# Minibinder mutants against a Rhodobacterales head-tail adaptor protein

The target was a head-tail adaptor protein from Rhodobacterales.

Target sequence: MSLPRLTHQMILEDPVRTDDGAGGYVTTWQPLGSLFADVKSGTGRQSGDLVATLSKNTVRVIVRAAVVGAPSRPKAGQRFREGQSTFRIDAVAPFDRGAHYLTCFAVEEAVV

Starting minibinder sequence: MRRPRLFWVDADARSEAEEEEWLRLGRASGAVRVRRPGPGFLVFEYDASNPEAALRLFNFMDR

The two are predicted to dock like this:
Amino acid sequence: MSLPRLTHQMILEDPVRTDDGAGGYVTTWQPLGSLFADVKSGTGRQSGDLVATLSKNTVRVIVRAAVVGAPSRPKAGQRFREGQSTFRIDAVAPFDRGAHYLTCFAVEEAVV
Amino acid sequence: MRRPRLFWVDADARSEAEEEEWLRLGRASGAVRVRRPGPGFLVFEYDASNPEAALRLFNFMDR
């Protein structure tokens, strides 16, 4: 593929866990901000330890590079939202050696 | 609706001259805040109700 075309608008959301009062947790999703992204299929070979657990609709969400610690930098455990679709982030890695983009390895969640 | 109040545009400058150009363009485009979390890295924050301003800066950066 050529350079990413960041034509999608995604909301980055962070999980918030709250005690339910019964020894468990309720997870809600806090929107942090929006950013531009490219969404590509996750059909390329992954590391072997990731392949065995992949479910349907794996994707790569490509964003512009942000420094570690920046509020706009996606992290594993967060998710992207685009309309009704959500993409849970499993890992984040550089997209290219030039360090202009990050790849977020994610799984599209079913609409429930 | 779970709409955030900010739209981010991240920029990584390769030189001080490019960083200055990004700062000028980001301010002119209507960013409500510009952050510099590290050398050569800028984050432009836009009001989420005006994603077109963010898109204009973003398209210029990726031209």

All structures and binding effects described here were computed rather than measured, so however plausible, they remain predictions.

## D10N

The predicted effect of D10N, in the binder's first strand, was positive. Asp10 had hydrogen-bonded to the target's Ser72 and, through its own backbone, to Arg64. Asn10 kept a bond to Ser72, added one to that residue's backbone, and lay against Arg64 and Ala66. An amide can donate hydrogen bonds where a carboxylate only accepts them, which may explain the gain. This mutant became the parent sequence.

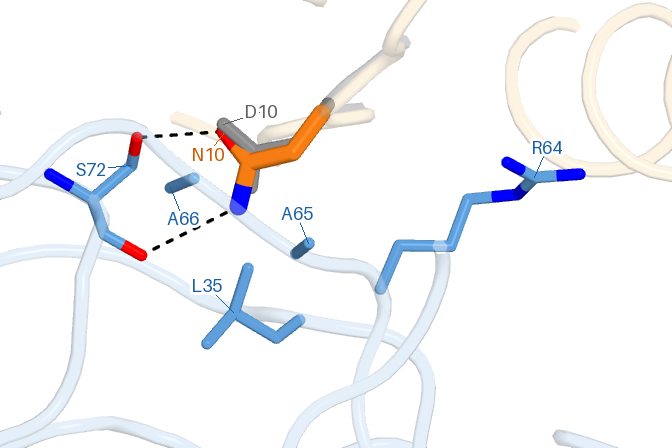
D10N is shown with the target's Arg64, Ala66 and Ser72, with the old side chain in gray, the new one in orange and target residues in blue. Each close-up shows one of several predicted models, with close polar atoms joined by dashes; the text goes by what most predictions agree on, which may be fewer bonds.

## W8F and F58D

The mutant combining W8F in the first strand with F58D in the second helix was predicted to bind more weakly. Phe58 had rested on the target's Leu6 and Arg64, whereas Asp58 found no lasting partner. Phe8 still reached the target residues that Trp8 had covered, but the binder adopted a different pose. The two changes could not be judged separately here, and neither was kept.

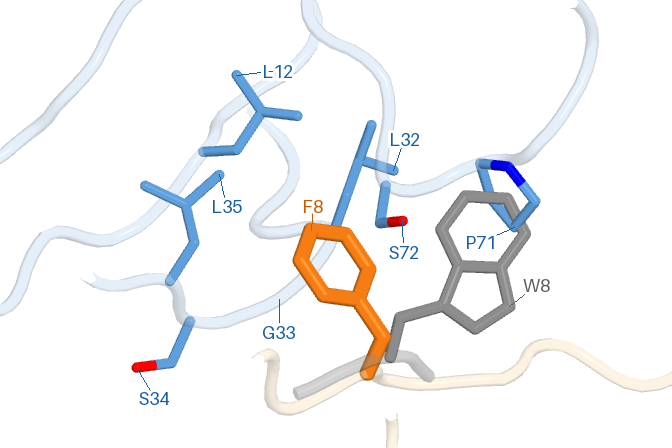
W8F is shown near the target's Leu12, Leu35 and Pro71, with the earlier binder superimposed on the mutant's pose.

## L55R and M61L

With L55R and M61L, both in the second helix, the modelled interface improved. Arg55 preserved the contact Leu55 had made with the target's Phe36 and added a hydrogen bond to the backbone of the target's Leu6. Arginine can do both because its polar tip sits on a long, largely nonpolar stem. Leu61 lay against the target's Arg64, as Met61 had, and also bonded to it through the backbone. The binder's Val9 came into contact with Phe36 as well. The pair entered the parent sequence, with their separate contributions unknown.

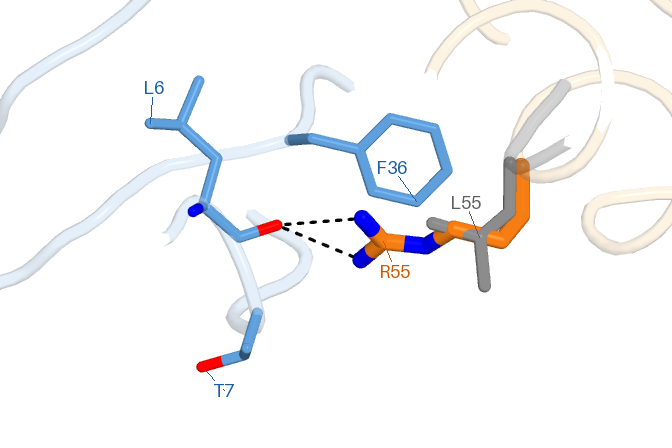
L55R is shown beside the target's Leu6, Thr7 and Phe36.

## F58D

On its own, F58D was predicted to be strongly deleterious. The Phe58 ring had lain across the target's Leu6, Phe36 and Arg64, and Asp58 held none of them steadily. The pose shifted, so that the binder's Pro4 left the target's Ile11, Pro31 and Gly33, while its Phe7 moved onto Pro31, Leu32 and Gly33. In this background, the aspartate apparently gave up hydrophobic packing without finding a charged partner in exchange. Phe58 was retained.

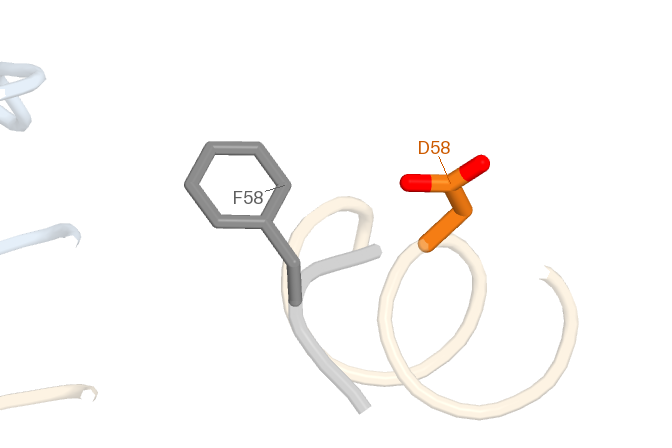
F58D is shown with the earlier binder overlaid on the mutant's pose and no target residue near enough to draw.

## R2P, R3Q and W8F

Combining the N-terminal loop changes R2P and R3Q with W8F had a strongly negative predicted effect. Pro2 settled against the target's Pro31, which Arg2 had only grazed, and Gln3 stayed as peripheral as Arg3. Phe8 lacked the contact Trp8 had made with the target's Pro71. Elsewhere, the binder's Asn10 and Arg55 lost their bonds to the target backbone, and Val9 left the target's Phe36. The loosening thus extended beyond the changed positions, and the mutant was dropped.

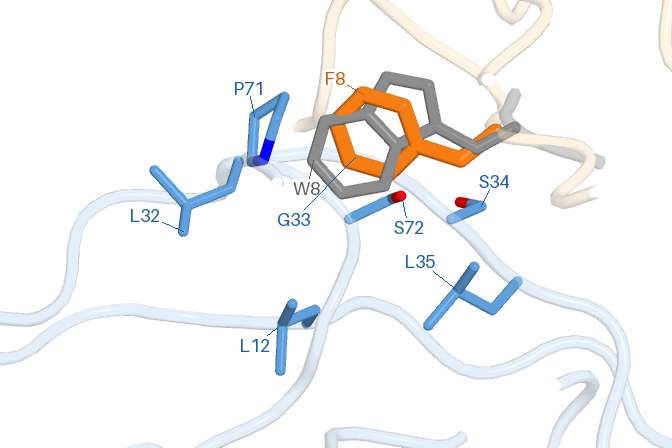
W8F is shown among the target's Leu32, Leu35, Pro71 and Ser72.

## M1P and D12V

The mutant carrying M1P and D12V was predicted to bind more tightly. At the end of the first strand, Asp12 had touched and hydrogen-bonded to the target's His100. Val12 gave up the bond but nestled against both His100 and Ala65, suggesting that a small nonpolar side chain suits this spot. Met1 had only brushed the target's Pro31, and Pro1 made no persistent contact. The binder's Pro37 also lost touch with the target's Ala70. D12V looked the likelier source of the gain, though it was not isolated, and both changes were carried forward.

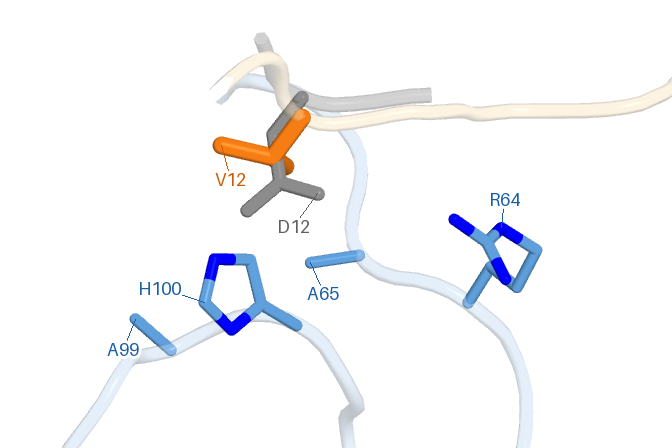
D12V is shown next to the target's Arg64, Ala65 and His100.

## R3Q

R3Q alone was predicted to be neutral. Arg3 had no regular partner on the target, and Gln3 merely skimmed Ile11 and Pro31, while the binder's Leu61 lost its packing against the target's Arg64. A positive charge at this loop position seemed to matter little. The parent sequence stayed the same.

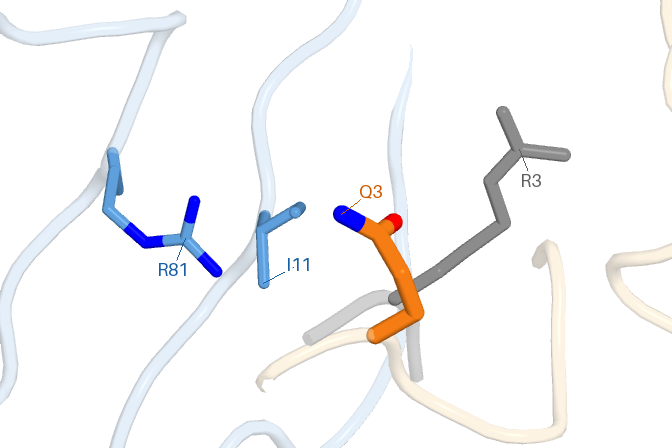
R3Q is shown near the target's Ile11 and Arg81.

## F7Y, F41H and D62V

The modelled interface deteriorated sharply with F7Y, F41H and D62V. In the first strand, Phe7 had covered the target's Gln9, Ser34, Leu35 and Phe36. Tyr7 hydrogen-bonded to Gln9 but no longer lay on Leu35 or Phe36. In the third strand, His41 kept the contact of Phe41 with the target's Val67 but lost Ala66. At the end of the second helix, Val62 could form neither the salt bridge with the target's Arg64 nor the hydrogen bond to Tyr101 that Asp62 had made. Each change removed something, so none could take sole blame, and all were discarded.

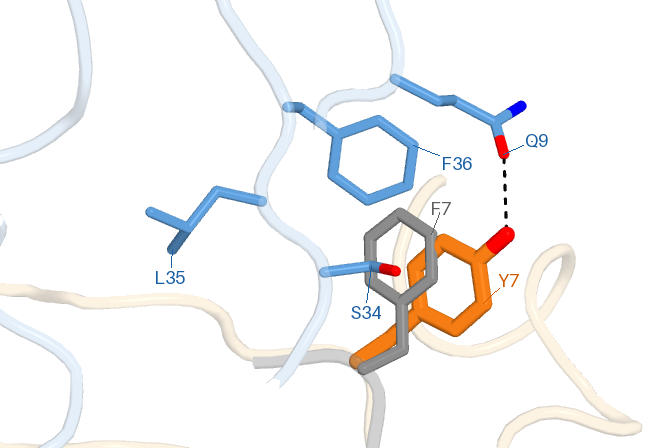
F7Y is shown against the target's Gln9, Ser34, Leu35 and Phe36.

## L6V and W8F

L6V together with W8F was predicted to be deleterious. The binder's Val6 paired with the backbone of the target's Ser34 just as its Leu6 had, as expected for a bond involving no side chain. Phe8 also kept its backbone pairing with Ser34, but fell short of the target's Leu12 and Pro71, which Trp8 had reached. The contacts pointed toward the smaller ring as the cause. Neither change was adopted.

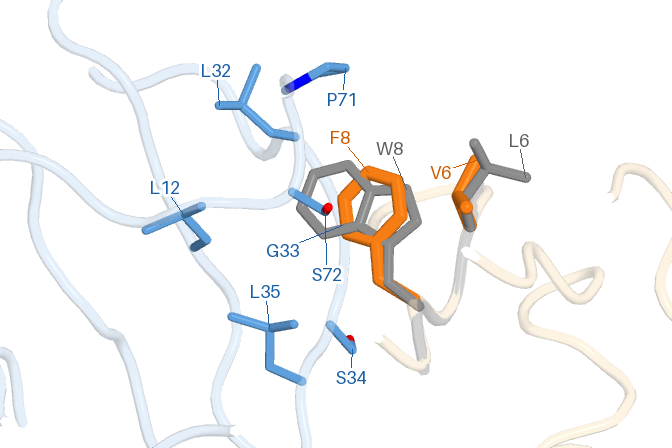
W8F and L6V are shown along the target's Leu32 to Leu35, with Leu12 and Pro71 also drawn.

## R2P and F7I

Predicted binding was essentially unchanged by R2P and F7I. Arg2 had lightly touched the target's Ile11, Pro31 and Arg81, and Pro2 grazed only Pro31. Ile7 gave up the contacts of Phe7 with the target's Gln9, Ser34 and Leu35 but stayed on Phe36. This suggested that position 7 did not need an aromatic ring, and that Phe36 might be its most useful partner. The parent sequence was left as it was.

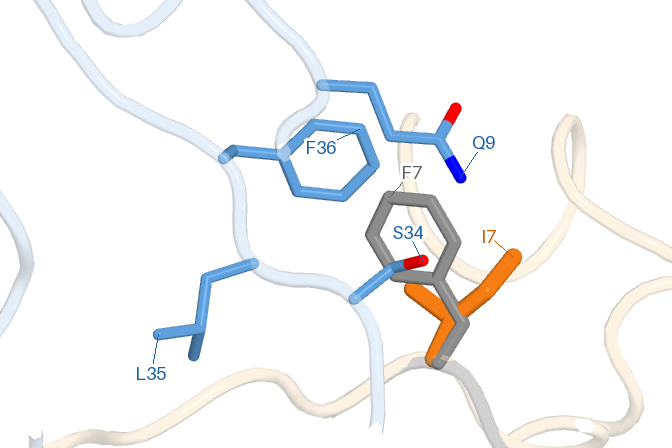
F7I is shown with the target's Gln9, Ser34, Leu35 and Phe36.

## P1W

The predicted effect of P1W was negative. Pro1 had made no sustained contact, and the much larger Trp1 only brushed the target's Pro31. The contacts did not explain the decline, and Pro1 was kept.

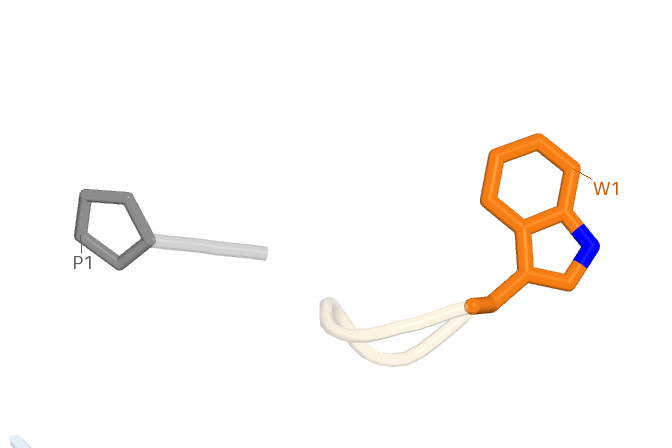
P1W is shown with the earlier binder aligned to the mutant's pose and no target residue within drawing range.

## F7Y and V43T

Pairing F7Y with the third-strand change V43T gave a mutant predicted to bind more weakly. Tyr7 rested only on the target's Ser34, having lost Gln9, Leu35 and Phe36. Thr43, like Val43, scarcely met the target's Ser72, and the binder's Arg2 moved onto the target's Pro31. Both Tyr7 mutants had now lost contact between this position and Phe36, perhaps because accommodating the hydroxyl displaced the ring. The mutant was set aside.

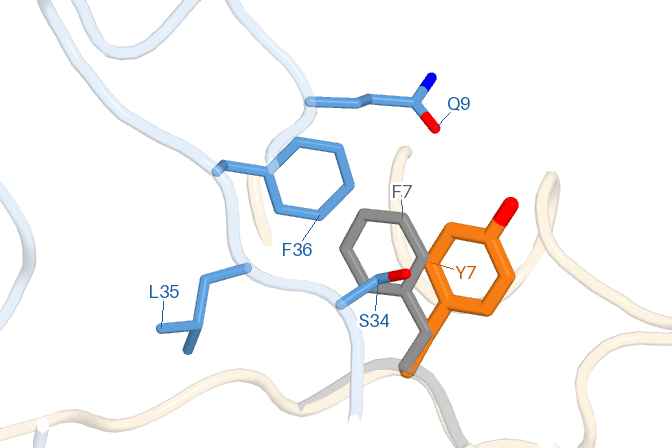
F7Y is shown alongside the target's Gln9, Ser34, Leu35 and Phe36.

## W8F

With W8F as the only change, the modelled interface deteriorated. Phe8 preserved the backbone pairing with the target's Ser34 and the contacts with Leu32, Gly33, Leu35 and Ser72, but lost Leu12 and Pro71. A new contact between the binder's Arg2 and the target's Pro31 did not compensate. Tryptophan's larger ring system probably fills this mostly hydrophobic site better, consistent with the poorer predictions for every mutant containing Phe8. Trp8 stayed.

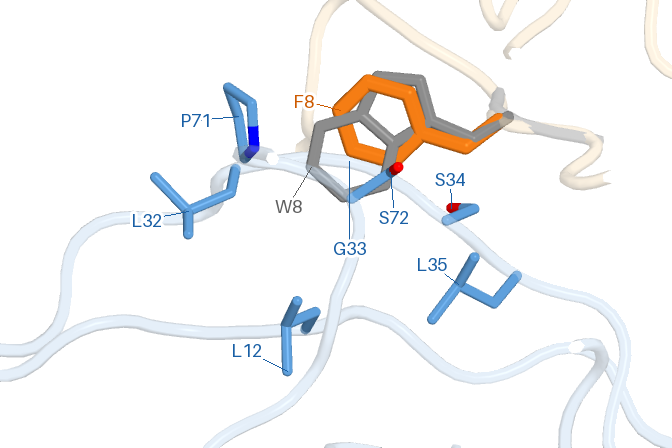
W8F is shown with the target's Leu12, Leu32, Leu35 and Pro71.

## F7L, N10D and R55L

F7L, combined with the reversions N10D and R55L, was predicted to bind much more weakly. Leu7 remained on the target's Ser34 and Phe36 but left Gln9 and Leu35. Asp10 lacked the bond Asn10 had made to the backbone of the target's Ser72, while Leu55 lay on Phe36 much as Arg55 had. The binder's Trp8 also lost the target's Leu35, and its Val12 lost Ala65. The result agreed with the earlier benefit of Asn10, without showing how much each change cost. None was retained.

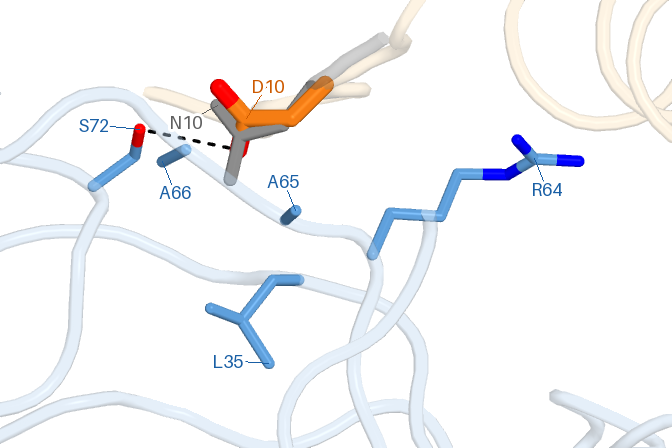
N10D is shown beside the target's Arg64, Ala66 and Ser72.

## R2P

By itself, R2P had no appreciable predicted effect. The glancing contacts of Arg2 with the target's Ile11, Pro31 and Arg81 shrank to a light touch on Pro31, so they had probably contributed little. The parent sequence kept Arg2.

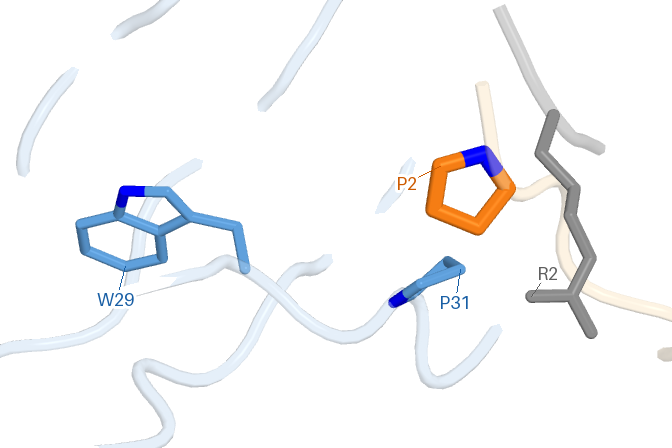
R2P is shown near the target's Trp29 and Pro31.

## P1H

P1H was predicted to be neutral. His1 leaned on the target's Arg81, whereas Pro1 had no stable partner. A contact at a chain end, which is often mobile, may be worth little. The change was not carried forward.

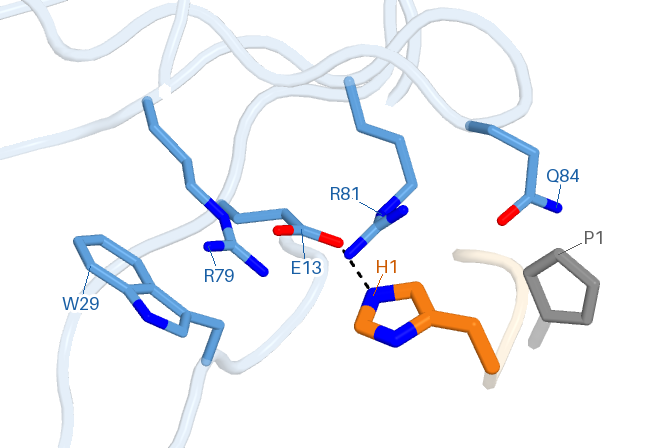
P1H is shown with the target's Glu13, Trp29, Arg79, Arg81 and Gln84.

## R3Q, F7I and F58D

The combination of R3Q, F7I and F58D was predicted to be beneficial. Gln3, like Arg3, made no lasting contact, and Ile7 kept only the target's Phe36 among the former partners of Phe7. Asp58 lost the contact Phe58 had made with the target's Leu6, but stayed on Phe36 and engaged Arg64 through a salt bridge and a backbone hydrogen bond. The binder's Arg55 gained packing and a hydrogen bond to the backbone at the target's Thr7, while Trp8 lost the target's Leu12.

R3Q and F7I had appeared neutral before, and F58D alone had been strongly deleterious in the predictions. The smaller Ile7 may have let the helix settle where Asp58 could reach Arg64, although the parent had also acquired Pro1 and Val12 since then. All three changes joined the parent sequence.

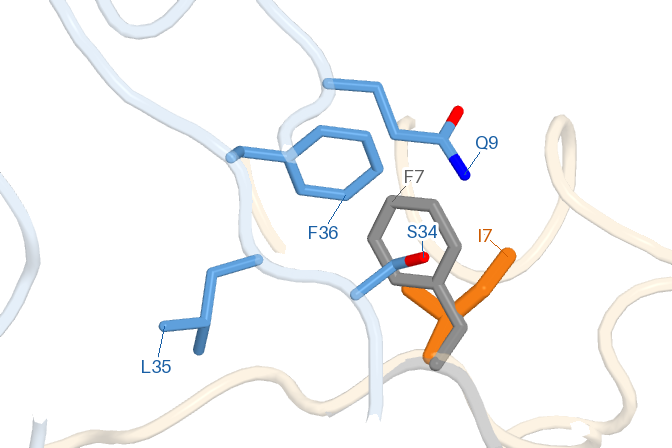
F7I is shown facing the target's Gln9, Ser34, Leu35 and Phe36.

## W22F, F41H and V43T

The modelled interface held steady with W22F, F41H and V43T. Position 22, in the first helix, made no consistent target contact with either ring. His41 again kept the target's Val67 and lost Ala66, Thr43 remained marginal to Ser72, and the binder's Ile7 picked up the target's Ser34. This tolerance hinted that F41H and V43T had not driven the earlier losses, though the background differed. The changes were not kept.

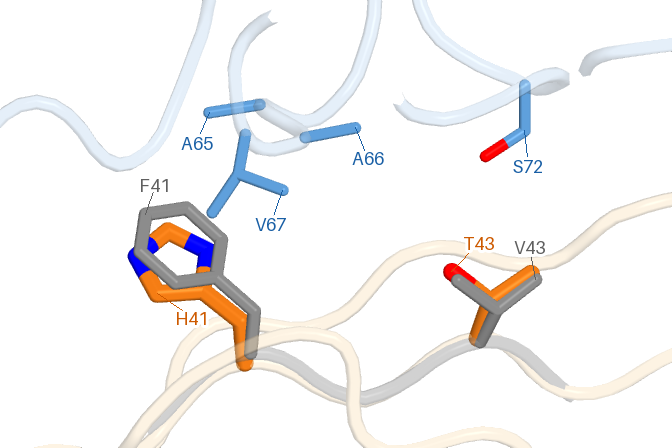
F41H and V43T are shown near the target's Ala65, Ala66, Val67 and Ser72.

## The resulting design

The best design carried M1P, R3Q, F7I, D10N, D12V, L55R, F58D and M61L. It was predicted to bind far more tightly than the starting minibinder, and its interface was modelled with confidence.

Final sequence: PRQPRLIWVNAVARSEAEEEEWLRLGRASGAVRVRRPGPGFLVFEYDASNPEAARRLDNFLDR

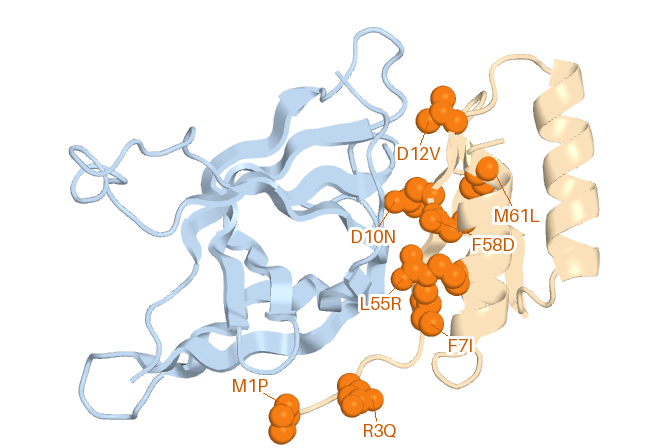
The whole final complex is shown with the target in pale blue, the binder in pale orange and side chains that differ from the start as orange spheres.

## What the predictions favor

The predictions favor a binder strand that pairs with the backbone of the target's Ser34 through positions 6 and 8. Along it, they favor tryptophan at 8 over the target's Leu32, Leu35 and Pro71, and asparagine at 10 to bond with Ser72. Position 7 appears to need a hydrophobic side chain on the target's Phe36, and a small nonpolar one at 12 fits against Ala65 and His100.

On the binder's second helix, the favored arrangement has Ala54 and Arg55 on the target's Phe36, with the arginine also reaching the backbone of Leu6 and Thr7. Asp58, Leu61 and Asp62 gather around the target's Arg64. Aspartate at 58 is favored only in a background where it forms that salt bridge, and phenylalanine is otherwise the safer choice.

The predictions argue against phenylalanine at binder position 8 and tryptophan at 1. Less directly, since these changes were never isolated, they also discourage tyrosine at 7 and removing the acid at 62. Positions 2 and 3 appear tolerant but offer little to gain alone.